# Minibinder variants against the S1-like domain of EIF1AD

The target was the S1-like domain of the probable RNA-binding protein EIF1AD from Caenorhabditis elegans. Its site was a largely hydrophobic patch of strands, bordered by loops carrying many acidic and polar residues.

Target sequence: TKKRYITNKVGSEFYELVDEDIIAQVRQSRGNNLHEVLDQNGDSYVVSMPTKFRKSVWLRRDQFVVVRPITEGDKVKGEIEYILD

The starting design, a helical minibinder of 94 residues: SDLERLQQSINMDKKVLRKIREAIAKGDVEKAKKALDFFYALLDHINETIAEIAEKLKNAPEEDKERLEKLRKAAENLAEKGEEAKKKIEEMEQ

Backbone model:
């Protein structure tokens, strides 16, 4: 079960989805590394771009991303884990 | 590689398909419909990516062309499964 390994880089060759992951599409930048997304369930909310992506990543409208939900988040509901380039 | 990113897109849409089926099983018609819309948006992206890669691989080794063809068939299977889900959702609305 460890033969495939996840890397969380922009343009990563492989990302292994886990059940709690949510697939979403970028709708609008909100500034401060925050982005509004529309997810696979039709829900819209704000997610954060983690620091590991910041200087090497440019999110465009309509890009698809993987979001990991934040359970204690109020205004920010998730964090981007993978970007489909 | 382009082919690996295409594979990742397909894997993501397979997960969306599973979520559609879960919503259908729970009788949640509205969630199933929204997930199906998302599914087709991503499938459109997958098909556009396939076309772009096919153009880049016109003179590529046969191994790369075989990999692309397997991914094209996976996308076709996704389309078939999406239509099956759509029909089930339509039946639920009646």
């Amino acid at each position: 079960t460890k033969k495939r390994y996840i890397t969380n880089k922009v343009g990563s060759e492989f990302y292994e989805l886990v059940d709690e992951d949510i697939i979403a599409q970028v709708r609008q930048s909100r500034g401060n590394n925050l982005h509004e997304v529309l997810d696979q369930n039709g829900d819209s909310y704000v997610v954060s771009m983690p620091t590991k992506f910041r200087k090497s990543v440019w999110l465009r409208r309509d890009q698809f991303v993987v979001v990991r939900p934040i359970t204690e988040g109020d205004k920010v509901k998730g964090e981007i884990e993978y970007i489909l380039d | 590689s382009d082919l690996e990113r295409l594979q990742q897109s397909i894997n993501m849409d397979k997960k969306v398909l599973r979520k559609i089926r879960e919503a259908i099983a729970k009788g949640d018609v509205e969630k199933a419909k929204k997930a199906l819309d998302f599914f087709y948006a991503l499938l459109d992206h997958i098909n556009e990516t396939i076309a772009e890669i096919a153009e880049k691989l016109k003179n590529a080794p046969e191994e790369d062309k075989e990999r692309l063809e397997k991914l094209r068939k996976a996308a076709e299977n996704l389309a078939e499964k999406g239509e099956e889900a759509k029909k089930k959702i339509e039946e639920m609305e009646q």

All structures and binding outcomes here were computed, not measured. Each mutant was made from the best design up to that point, called the incumbent, and compared with it.

Mutant 1. K34N replaced a lysine on the binder's second helix that rested against target G42. Of the two designs, the variant was predicted to be the better binder, and it became the incumbent. Asparagine lay against the same glycine, so the contacts did not explain the gain. A shorter, uncharged side chain may have suited this edge of the site.

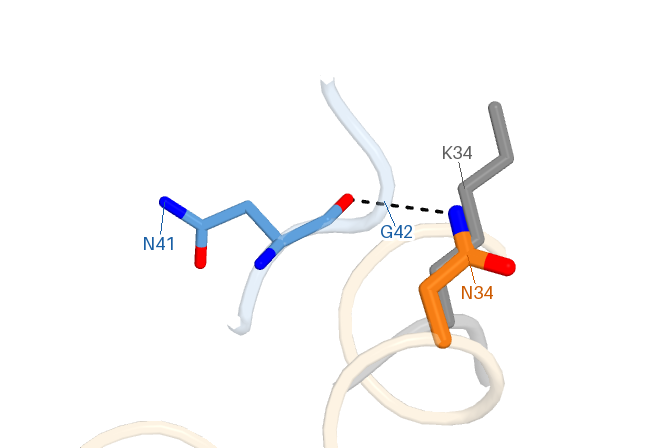
K34N near target N41 and G42, with the old side chain in gray, the new one in orange and target residues in blue. The close-ups each come from a single predicted structure, whose polar contacts are dashed; the description keeps to bonds found in a majority of the models.

Mutant 2. S1L changed the binder's first residue, a loop serine with no lasting hold on the target. In the prediction this mutant looked like a wash, and the incumbent stayed. Leucine only grazed target V10, while binder E4 gained contact with target K9 and hydrogen bonds to the V10 backbone. Contacts so near the chain end may have been too loose to matter.

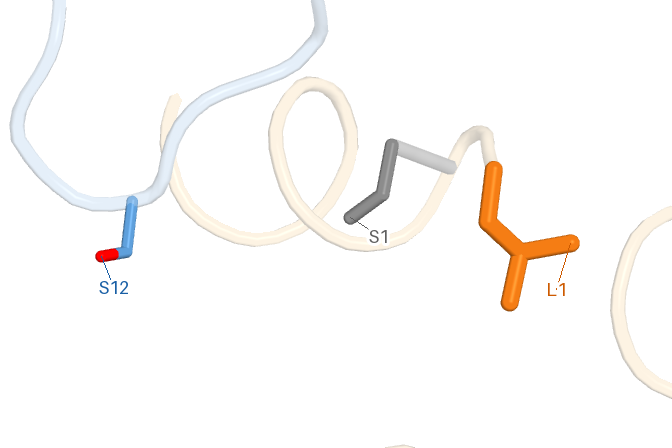
S1L, shown with target S12.

Mutant 3. F38E put glutamate in place of a second-helix phenylalanine that nestled among target I23, A24, Q25, D39, Q40 and F64. The edit amounted to a large downgrade in predicted binding and was dropped. The binder could no longer be placed reliably on the target. The likely cause was the loss of a ring that filled this surface, perhaps compounded by the cost of burying a charge.

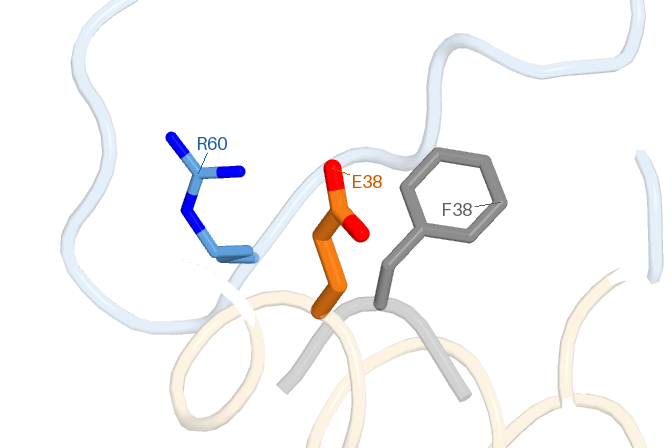
F38E with target R60, the old binder laid onto the new pose.

Mutant 4. N34H exchanged the binder asparagine beside target G42 for histidine. With this edit, the binder was expected to bind much as before, so N34 remained. Histidine also sat against G42. Elsewhere, binder R5 gained a hydrogen bond to target T7 and a salt bridge to target D85, binder E52 paired with target K3, and binder K31 lost touch with target N41. Since histidine served as well as asparagine, the earlier gain perhaps came from removing lysine.

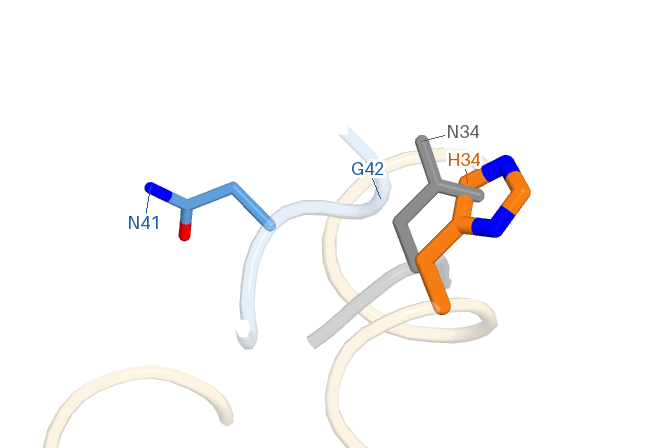
N34H beside target N41 and G42.

Mutant 5. A35N enlarged a second-helix alanine that only brushed target Q40. The computed verdict was an improved binder, and the edit was carried forward. Asparagine settled against target Q40 and hydrogen-bonded to its side chain, its backbone and neighboring N41, while the main chains of binder N35 and target Q40 also bonded. An amide can both donate and accept hydrogen bonds, which probably let it engage this polar loop as a methyl group could not.

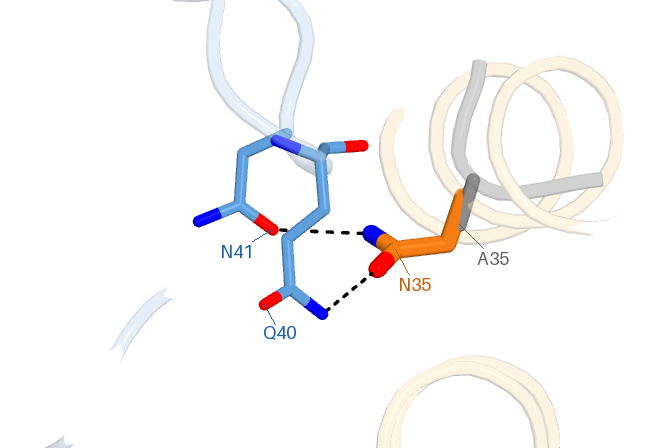
A35N with target Q40 and N41.

Mutant 6. E4G and Q8M were made together on the first helix. Binder E4 had sat near the like charge of target E13, and binder Q8 had touched target Y15 and Y82, with a hydrogen bond to the Y15 backbone. Were both edits adopted, the target was predicted to be held about as tightly, so neither was kept. Glycine scarcely reached E13, which now hydrogen-bonded to binder S1. Methionine gave up the backbone bond and added contact with target L17, which binder M12 lost. These gains and losses may have balanced.

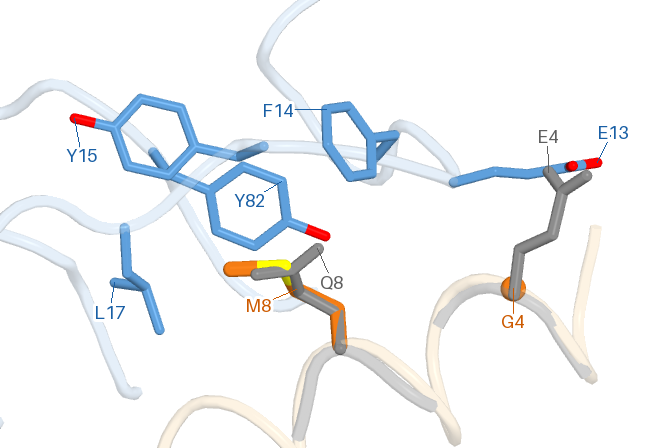
Q8M and E4G with target E13, F14, Y15, L17 and Y82.

Mutant 7. E4G alone removed the binder glutamate near target E13. Between the incumbent and this variant, neither emerged as the better predicted binder, and E4 stayed. Glycine again made only glancing contact with E13, and binder S1 again hydrogen-bonded to it, while binder E22 came near the like-charged target D19. The repulsion at position 4 was probably mild, or its relief was offset by glycine's poor fit to a helix.

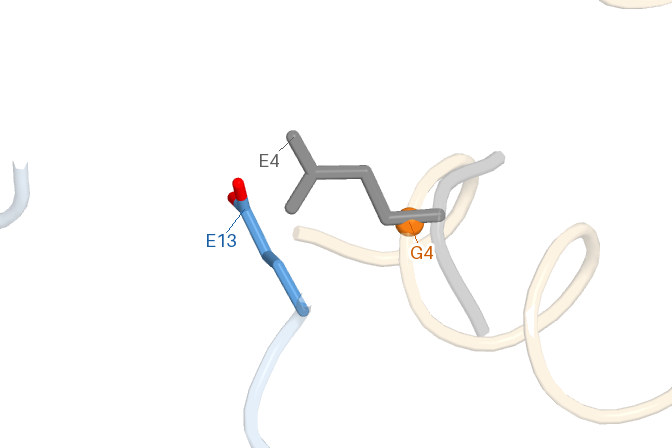
E4G next to target E13.

Mutant 8. F38V substituted valine for the binder ring that lay against target I23, A24, Q25, D39, Q40 and F64. As modelled, this mutant looked like a long step backward, and it was discarded. No dependable bound arrangement emerged. Valine is hydrophobic but short and branched, which suggested that nonpolar character could not make up for lost reach.

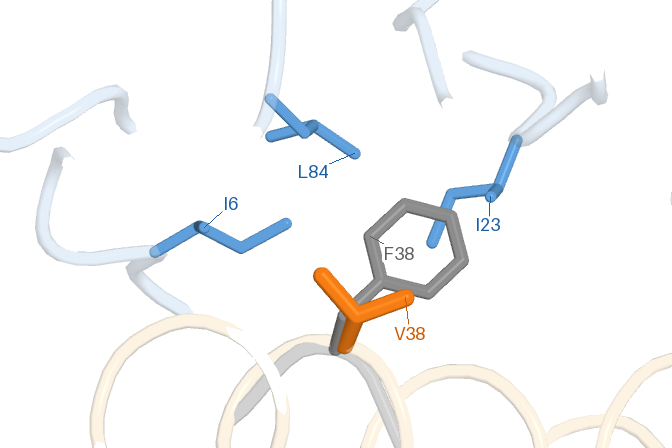
F38V with target I6, I23 and L84, the old binder superimposed on the new pose.

Mutant 9. N35S and A41Y both altered the second helix, where N35 had hydrogen-bonded to target Q40 and N41, and A41 had just reached target F64. The pair was a severe downgrade to computed binding and was not retained. The binder sat in a different pose, with serine skimming target L84 and tyrosine lying on target L17 and I23 while bonding to the backbone of V18 and D21. Lost asparagine bonds, tyrosine's bulk or both could have displaced it.

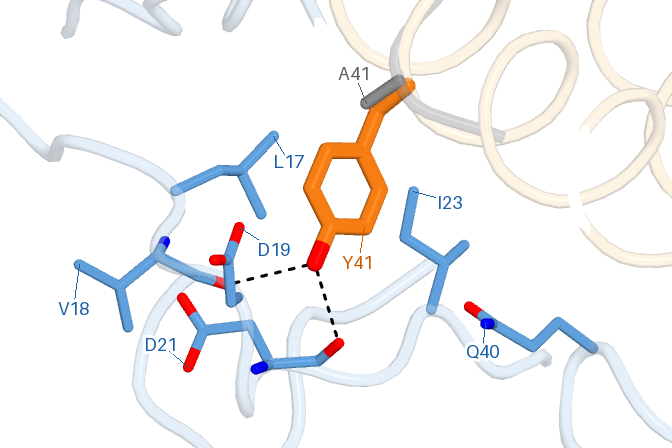
A41Y with target L17, V18, D19, D21, I23 and Q40, the old binder overlaid on the new pose.

Mutant 10. N35L swapped the binder amide bonded to target Q40 and N41 for a nonpolar side chain of similar size. With leucine there, the binder was predicted to bind far less avidly, and the incumbent stood. Its position on the target became uncertain. Leucine's side chain cannot form hydrogen bonds, so it probably crowded the loop's polar groups without satisfying them.

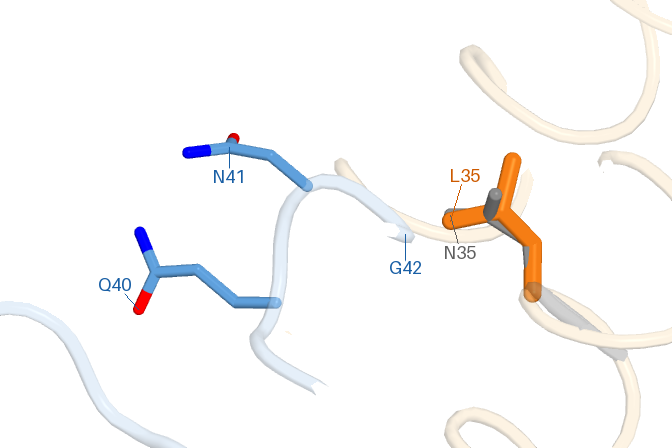
N35L with target Q40, N41 and G42, the old binder laid onto the new pose.

Mutant 11. F38L placed leucine where the binder's phenylalanine met target I23, A24, Q25, D39, Q40 and F64. The predicted verdict was a badly impaired binder, so F38 was retained. There was no trustworthy pose from which to read new contacts. With glutamate, valine and leucine all falling far short, the position appeared to need the size and flat face of an aromatic ring.

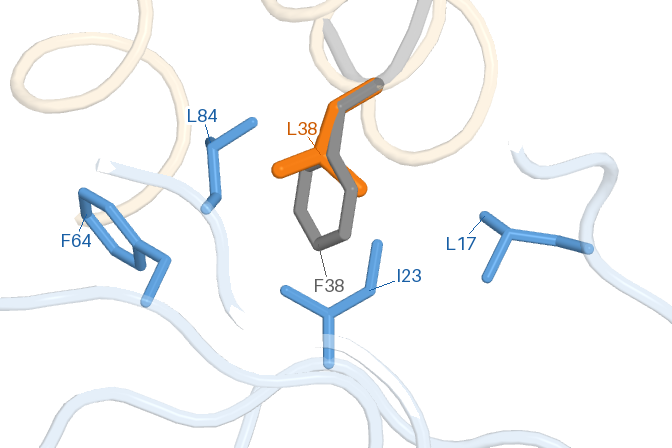
F38L with target L17, I23, F64 and L84, the old binder superimposed on the new pose.

Mutant 12. Q8M alone replaced the binder glutamine that touched target Y15 and Y82 and bonded to the Y15 backbone. If it were adopted, the target was expected to be held about equally tightly, and the incumbent was left unchanged. Methionine met both tyrosines and target L17, perhaps repaying the lost bond with nonpolar contact. Binder M12 reached target F64 and binder H45 reached target L84, but binder N35 lost much of its hold on target Q40.

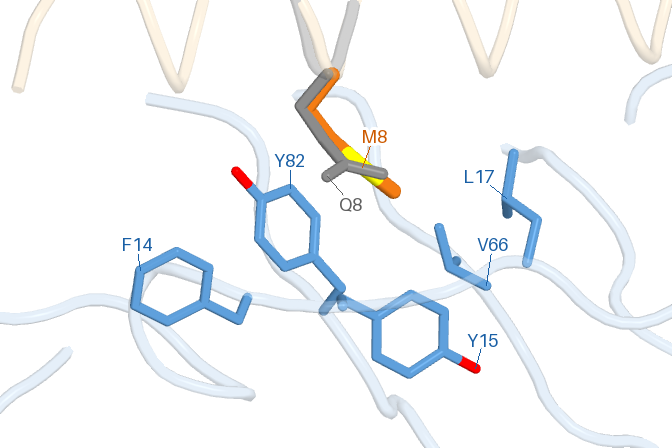
Q8M among target F14, Y15, L17, V66 and Y82.

Mutant 13. S9A and K15H came together on the first helix. Binder S9 had leaned on target L84, while binder K15 had lain along target L17 and D21 and bonded to the backbone of V18, D19 and D21. Of the two designs, the variant was the slightly better predicted binder, and it became the incumbent. Alanine still met L84. Histidine touched target L17, D19, D21 and I23, keeping the backbone bond only to D21. Binder K19 gained a salt bridge and a backbone hydrogen bond with target D19, and binder M12 traded target L17 for F64. Snugger packing or the added charge pair may have helped, but neither edit could be credited separately.

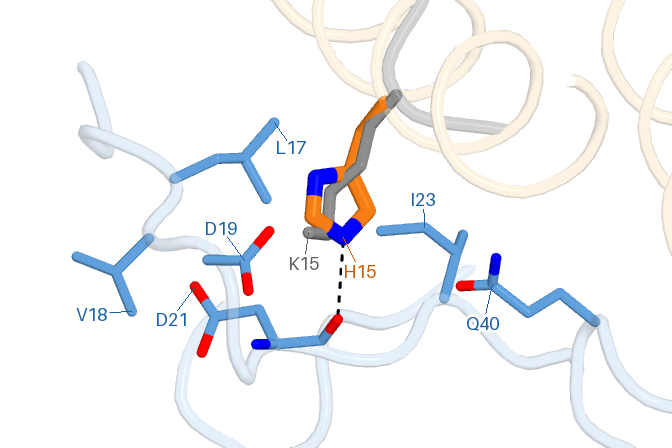
K15H with target L17, V18, D19, D21, I23 and Q40.

Mutant 14. H15R and H45V replaced two binder histidines, the first in contact with target L17, D19, D21 and I23, the second with target F64. In the calculation this mutant looked like a step backward, and it was set aside. Arginine lay against target L17, D19 and I23 and bonded to the V18 and D21 backbone, whereas valine hardly reached F64. Target D19 lost its bonds to binder K19, paired with binder R18 instead and was no longer near binder E22. Thinner cover over F64 or the rearranged charges could have been responsible, as the edits were not tested apart.

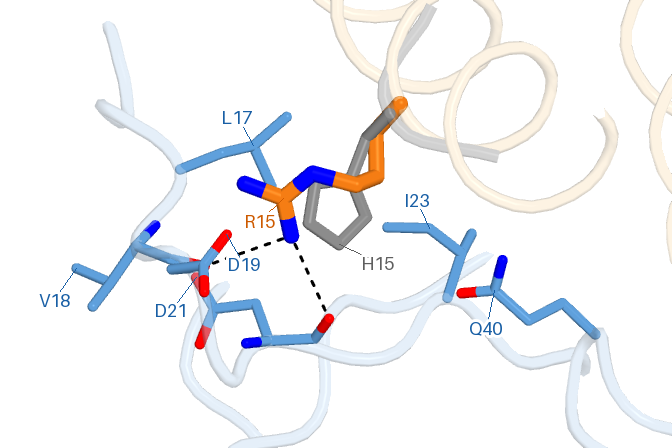
H15R with target L17, V18, D19, D21, I23 and Q40.

The best design overall was mutant 13, which carried S9A, K15H, K34N and A35N. It was predicted to bind far better than the starting design, and its interface was modelled with confidence.

Final sequence: SDLERLQQAINMDKHVLRKIREAIAKGDVEKAKNNLDFFYALLDHINETIAEIAEKLKNAPEEDKERLEKLRKAAENLAEKGEEAKKKIEEMEQ

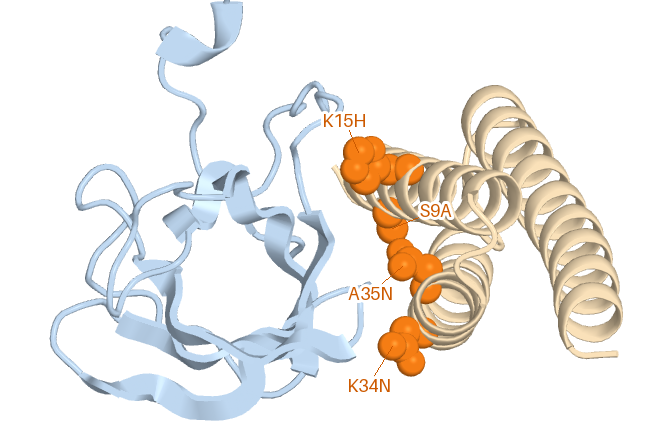
The whole final complex, with the target in pale blue, the binder in pale orange and side chains that differ from the start as orange spheres.

Against this target, the predictions favored a hydrophobic center with polar partners for the surrounding loops. The clearest preferences were for phenylalanine at binder position 38, against target I23, F64 and their neighbors, and asparagine at 35, hydrogen-bonded to target Q40 and N41. Binder M12, V16 and L42 completed the nonpolar center, although they were never varied. At the rim, asparagine or histidine was preferred to lysine at binder position 34. Alanine at 9 with histidine at 15 was slightly favored, in a design where binder K19 paired with target D19.

The edits tried at binder positions 1, 4 and 8 made little predicted difference. The changes to avoid were a smaller aliphatic or acidic side chain at 38, leucine at 35, and the combinations N35S with A41Y and H15R with H45V.